Design review: a minibinder against a Flavobacteriaceae SMI1/KNR4 family (SUKH-1) protein

Target sequence: MIKYEYLKEFEGNSGITSEKLSFLKLPERLPEDYIELLKQFNGGEGEVGEEYLVLHKADELIEINKDIEIAKFDKNIFVIGSNGGGEFVAIDFRNEKPIYILIPFIFEYDAIIELGSNIDELFERIYTVGFFE

Starting binder sequence: QEPTEEEKEILEEVLELMDILAEVYEGKLKGRKKGERKAEKKLLKNIAKLRHAVPESLLEEIREKRREQREERKEVRRRR

The target site combines hydrophobic residues (Ile68, Phe88, Phe105, Ile106, Phe132), a glycine loop (Gly84 to Gly86) and several glutamates. The 80-residue binder meets it mainly with its second and third helices. All structures here are predicted, and every outcome is computed from them rather than measured.

Each variant is compared with the parent, the best design so far. Residues are the binder's unless assigned to the target.

1. Lysines go in place of Arg51 and Arg67. Arg51 hydrogen-bonds to the backbone of target Ile68 and Phe105 and lies against target Phe107; Arg67 forms a salt bridge with target Glu108. With both changes applied, binding is predicted to be maintained, and the parent stays. Lys51 only grazes the target and Lys67 has no lasting contact, so these arginine interactions seem dispensable here.

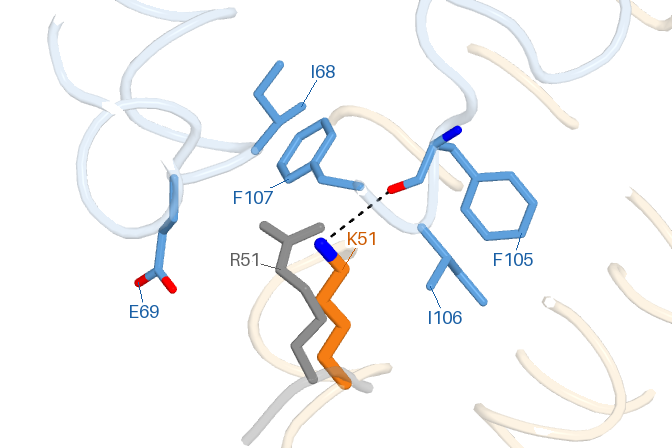
Lysine (orange) in place of Arg51 (gray), with target Ile68, Glu69, Phe105, Ile106 and Phe107 in blue. In every panel, a dashed line is a polar contact in that particular model; a bond that most other predictions lack is treated as absent in the text.

2. Lysine goes in place of Leu15, which has no stable target contact, and methionine in place of Arg73, which rests on target Phe132. The pair is predicted to stabilize the complex greatly, and this variant becomes the parent. Met73 touches both Phe132 and Gly85 of the target, while Lys15 stays clear. Arg37 and Lys41 gain salt bridges to target Glu60. A flexible, nonpolar chain plausibly suits the aromatic ring, but neither change is tested alone.

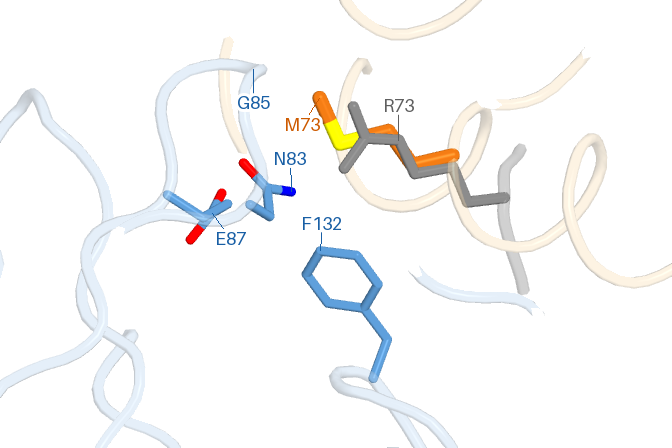
Methionine in place of Arg73, with target Asn83, Gly85, Glu87 and Phe132.

3. Leucine goes in place of Ala48, a second-helix residue that just brushes target Asp67. The change likely favors complex formation and is carried forward. Leu48 packs against target Ile68, and the binder shifts, bringing Tyr25 onto target Glu51 and Phe132. The larger side chain probably covers hydrophobic surface that alanine cannot reach.

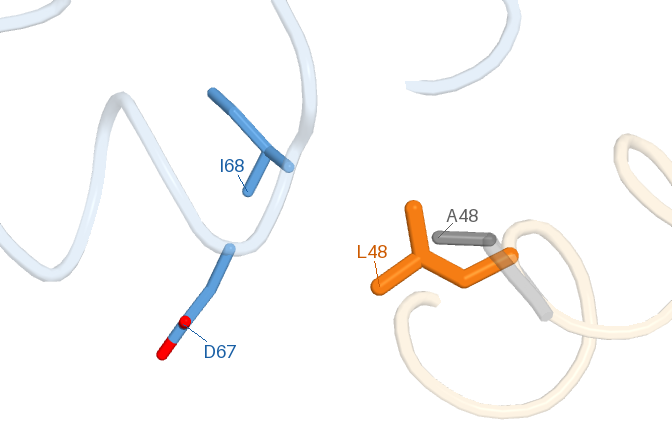
Leucine in place of Ala48, with target Asp67 and Ile68.

4. Glutamine goes in place of Leu21, which lies on target Gly85, and lysine in place of Arg67, which pairs with target Glu108. With these included, the binder is expected to underperform the parent, so both are dropped. Each new residue keeps the old contact, but Glu40 loses hydrogen bonds to the target's glycine loop. Lys67 was tolerated in variant 1, which casts suspicion on the polar glutamine without proving it responsible.

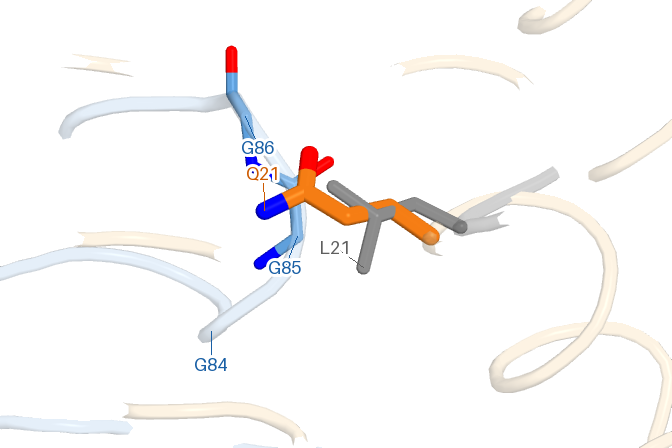
Glutamine in place of Leu21, with target Gly84, Gly85 and Gly86.

5. Glutamine goes in place of Glu26, a first-helix residue with no persistent target contact. Predicted affinity stands below the parent's, and Glu26 stays. Gln26 makes no contact either. Neighboring Tyr25 leaves target Phe132, but the contacts offer no clear explanation.

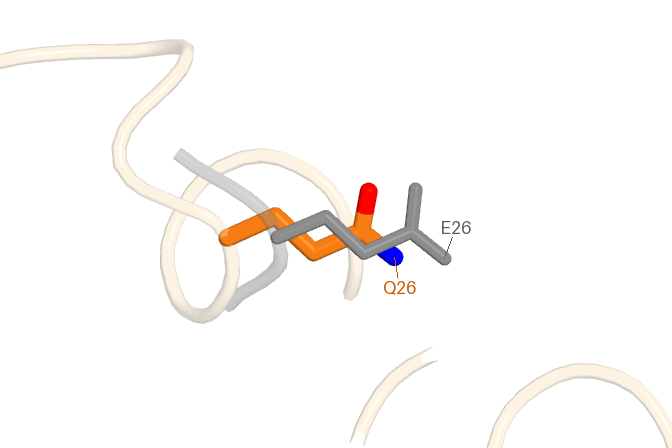
Glutamine in place of Glu26, with no target residue close enough to draw.

6. Arginine goes in place of Lys33, which has no regular target partner, and serine in place of Leu44, which sits against target Ile68, Phe88 and Phe105. With both applied, predicted binding is sharply reduced, and the variant is discarded. Neither new residue holds a contact, and the binder moves. The likelier cause is Ser44, which is small and polar where leucine filled a hydrophobic patch.

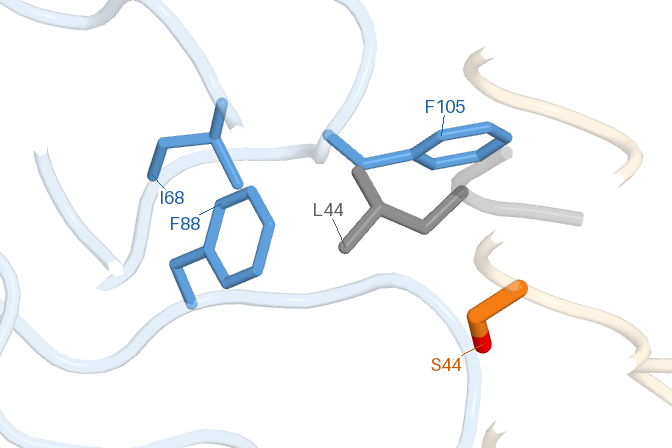
Serine in place of Leu44, with target Ile68, Phe88 and Phe105.

7. Lysine goes in place of Arg32, a loop residue that does not steadily touch the target. The change destabilizes the modelled complex and is not kept. Lys32 also stays off the target and carries the same charge, so the loss is unexplained.

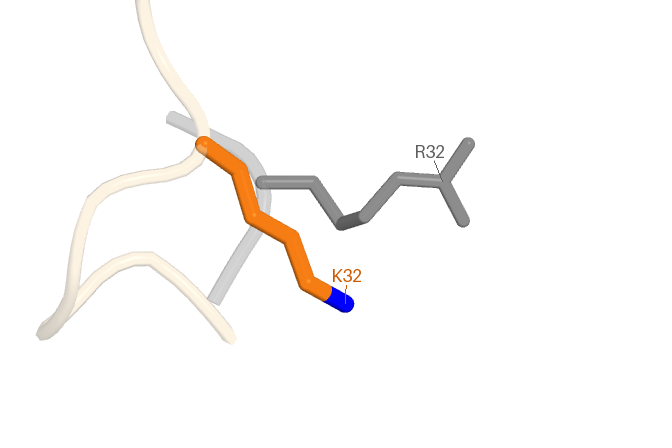
Lysine in place of Arg32, with no target residue close enough to draw.

8. Alanine goes in place of Arg70, and lysine in place of Arg80, which pairs with target Glu50. Arg70 bridges to target Glu87, hydrogen-bonds to the backbone of target Ala111, and packs against that residue and target Pro104, Ile113 and Phe132. The changes are predicted to disfavor complex formation strongly, and the parent stands. Lys80 preserves its salt bridge, whereas Ala70 reaches only target Phe132. This points to Arg70, whose long chain and charged tip supply packing and polar bonds together.

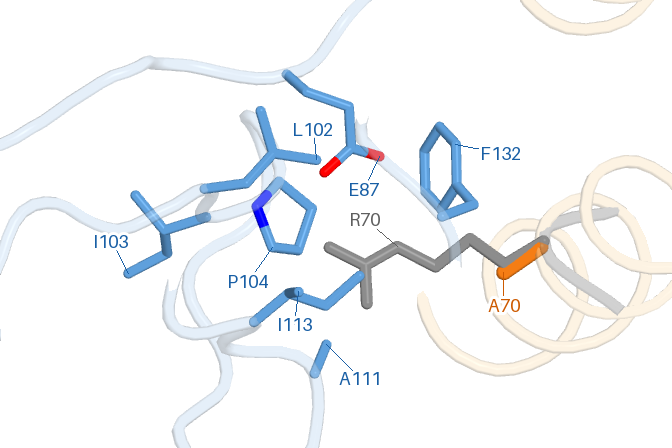
Alanine in place of Arg70, with target Glu87, Pro104, Ala111, Ile113 and Phe132.

9. Tyrosine goes in place of Met18 and histidine in place of Gln69; neither old residue keeps a target contact. With these included, the binder is expected to outbind the parent, and both are carried forward. Tyr18 skims target Gly86 and His69 target Gly85. Arg66 gains contacts with target Pro104 and Glu108, and Arg77 a salt bridge to target Glu51. The benefit may be indirect and cannot be assigned to either ring.

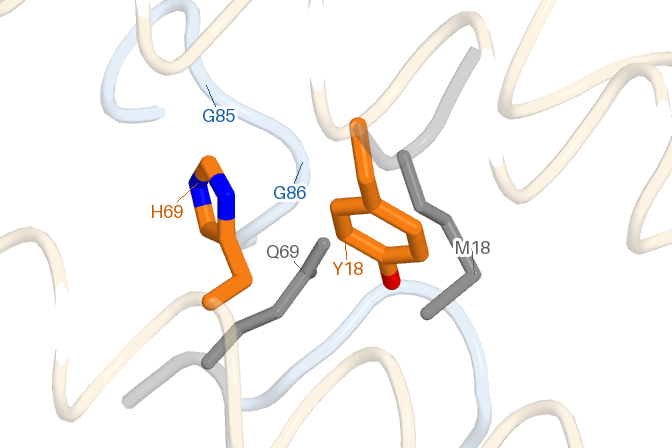
Tyrosine in place of Met18 and histidine in place of Gln69, with target Gly85 and Gly86.

10. Leucine goes in place of Ala22, which has no settled target contact, and glycine in place of Ile62, which packs against target Ile106. Predicted affinity stands far below the parent's, and neither is kept. The binder cannot be placed reliably, so no new contacts can be read. Glycine may weaken the third helix and remove its hydrophobic contact, or leucine may crowd the fold.

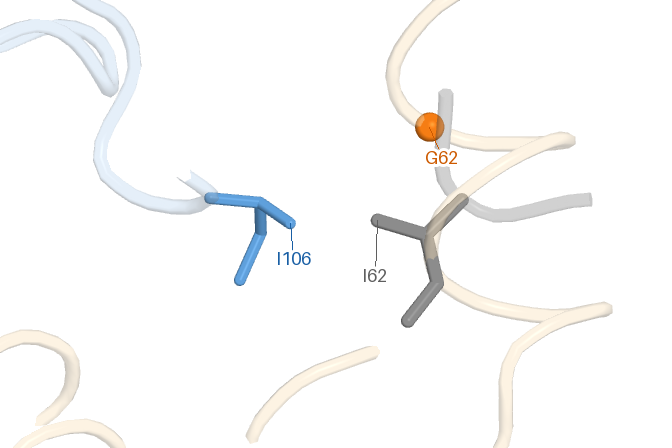
Glycine in place of Ile62, with target Ile106.

11. Aspartate goes in place of Leu44, the residue against target Ile68, Phe88 and Phe105. With this applied, binding is predicted to be reduced, and leucine stays. In a shifted pose, Asp44 touches target Gly84 and Phe105 and hydrogen-bonds to the backbone of target Gly86, while Glu40 loses its bonds to target Ser82 and Gly84. As with serine, a short polar group seems a poor substitute on this hydrophobic patch.

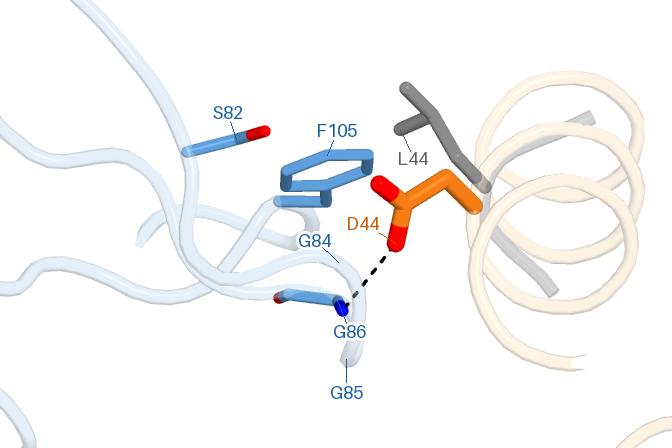
Aspartate in place of Leu44, with the old binder laid onto the new pose and target Ser82, Gly84 to Gly86 and Phe105 drawn.

12. Lysine goes in place of Glu36, a second-helix residue without a lasting target contact. The change leaves the complex's predicted stability about the same, and the parent stays. Lys36 reaches target Tyr52 and Gly84, and Lys33 pairs with target Glu11. These added contacts apparently contribute little.

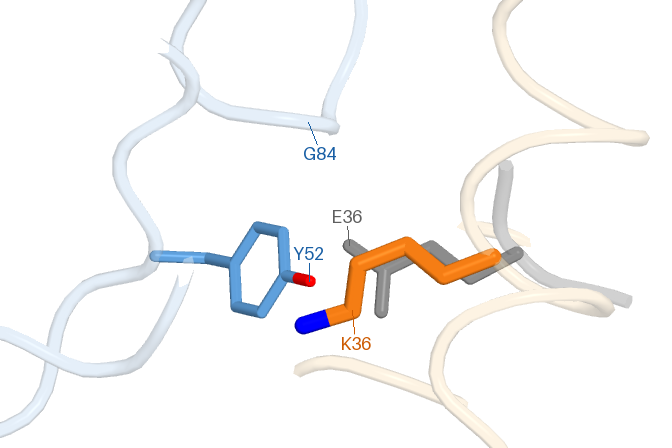
Lysine in place of Glu36, with target Tyr52 and Gly84.

13. Lysine goes in place of Tyr25, which packs against and hydrogen-bonds to target Glu51, and isoleucine in place of the unengaged Glu36. The pair likely leaves complex formation unaffected and is not adopted. Lys25 bonds instead to the backbone of target Asn83, and Ile36 lies on target Tyr52 and Gly84. The new contacts may simply offset the old.

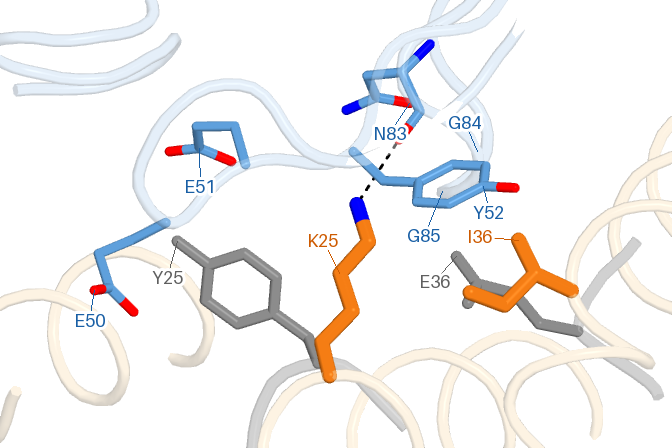
Lysine in place of Tyr25 and isoleucine in place of Glu36, with target Glu51, Tyr52, Asn83 and Gly84.

14. Phenylalanine goes in place of His52, a loop residue hydrogen-bonded to target Glu69. With it included, the binder is expected to underperform the parent by a wide margin, so histidine stays. Phe52 rests against target Glu69 and Lys72, the binder shifts, and Arg37 loses its salt bridge to target Glu45. A ring unable to hydrogen-bond probably suits this charged spot poorly.

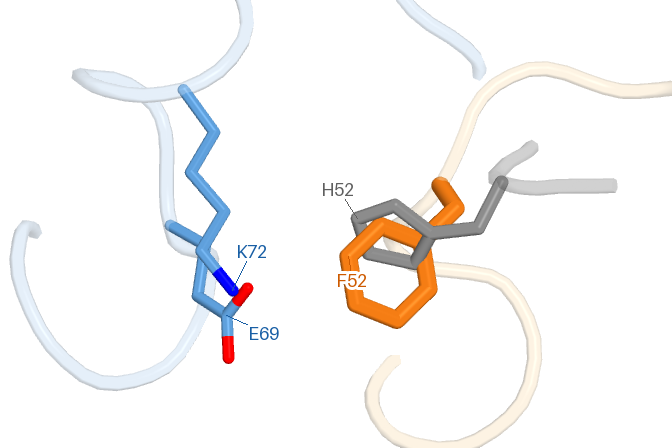
Phenylalanine in place of His52, with the old binder laid onto the new pose and target Glu69 and Lys72 drawn.

15. Histidine goes in place of Arg37 and glutamate in place of Arg63. Arg37 bridges to target Glu45 and touches target Val54; Arg63 bridges to target Glu108 and touches target Ile106. Predicted affinity stands far below the parent's, and both arginines remain. His37 meets only target Tyr52, and Glu63 puts a negative charge beside target Glu108. Lost salt bridges and repulsion probably both matter, in unknown shares.

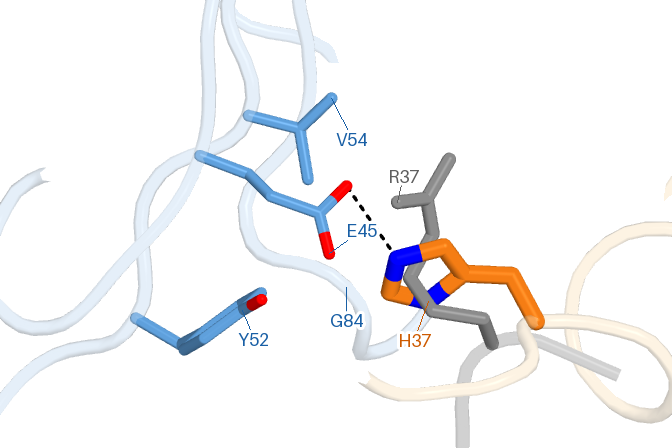
Histidine in place of Arg37, with target Glu45, Tyr52, Val54 and Gly84.

16. Aspartate goes in place of Glu40, which hydrogen-bonds to target Ser82 and the backbone of all three loop glycines. Isoleucine goes in place of Leu48, which lies on target Ile68. With both applied, predicted binding is maintained, and the parent stays. Asp40 still bonds to target Gly85 and Gly86, and Ile48 still covers target Ile68. Preserving the chemistry seems sufficient.

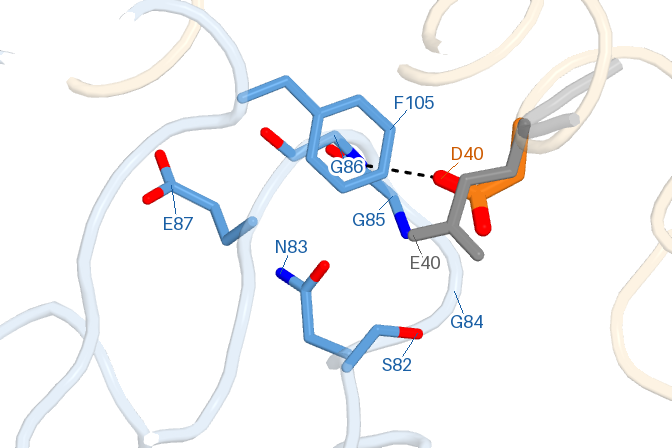
Aspartate in place of Glu40, with target Ser82, Gly84 to Gly86 and Phe105.

17. Isoleucine goes in place of the unengaged Glu36, and valine in place of Ile62, which touches target Ile106. The pair leaves the modelled complex about as stable as before and is not adopted. Ile36 again meets target Tyr52 and Gly84, and Val62 keeps target Ile106, suggesting that a slightly smaller hydrophobic residue is enough there.

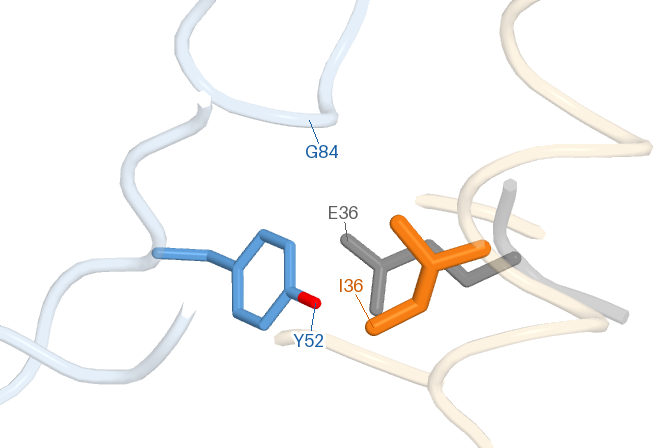
Isoleucine in place of Glu36, with target Tyr52 and Gly84.

The best design is variant 9, which carries Lys15, Tyr18, Leu48, His69 and Met73. It is predicted to bind far better than the starting design, with a confidently modelled interface.

Final binder sequence: QEPTEEEKEILEEVKELYDILAEVYEGKLKGRKKGERKAEKKLLKNILKLRHAVPESLLEEIREKRREHREEMKEVRRRR

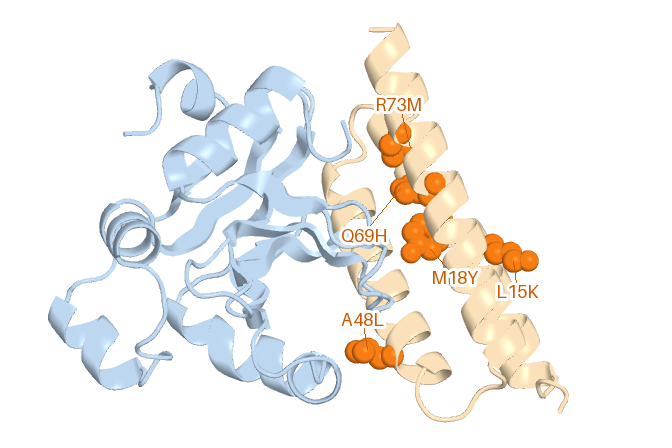
The whole final complex, with the target pale blue, the binder pale orange and the side chains that differ from the start as orange spheres.

The predictions favor a hydrophobic center: leucine at binder position 44 against target Ile68, Phe88 and Phe105, leucine or isoleucine at 48, and isoleucine or valine at 62 against target Ile106. Methionine at 73 appears to suit target Phe132, though it is only tested with Lys15, just as Tyr18 and His69 are only tested together.

Around that center, they favor an acid at 40 for the target's glycine loop, histidine at 52 for target Glu69, and arginines at 37, 63 and 70 for target Glu45, Glu108 and Glu87. The case for each arginine rests on paired changes. Position 36 is permissive, and lysine appears tolerable at 25, 51 and 67.

They argue against short polar residues at 44 and phenylalanine at 52 and, less directly, against glutamine at 21, glycine at 62, an acid at 63 and alanine at 70. They also favor keeping Glu26 and Arg32, although neither steadily touches the target.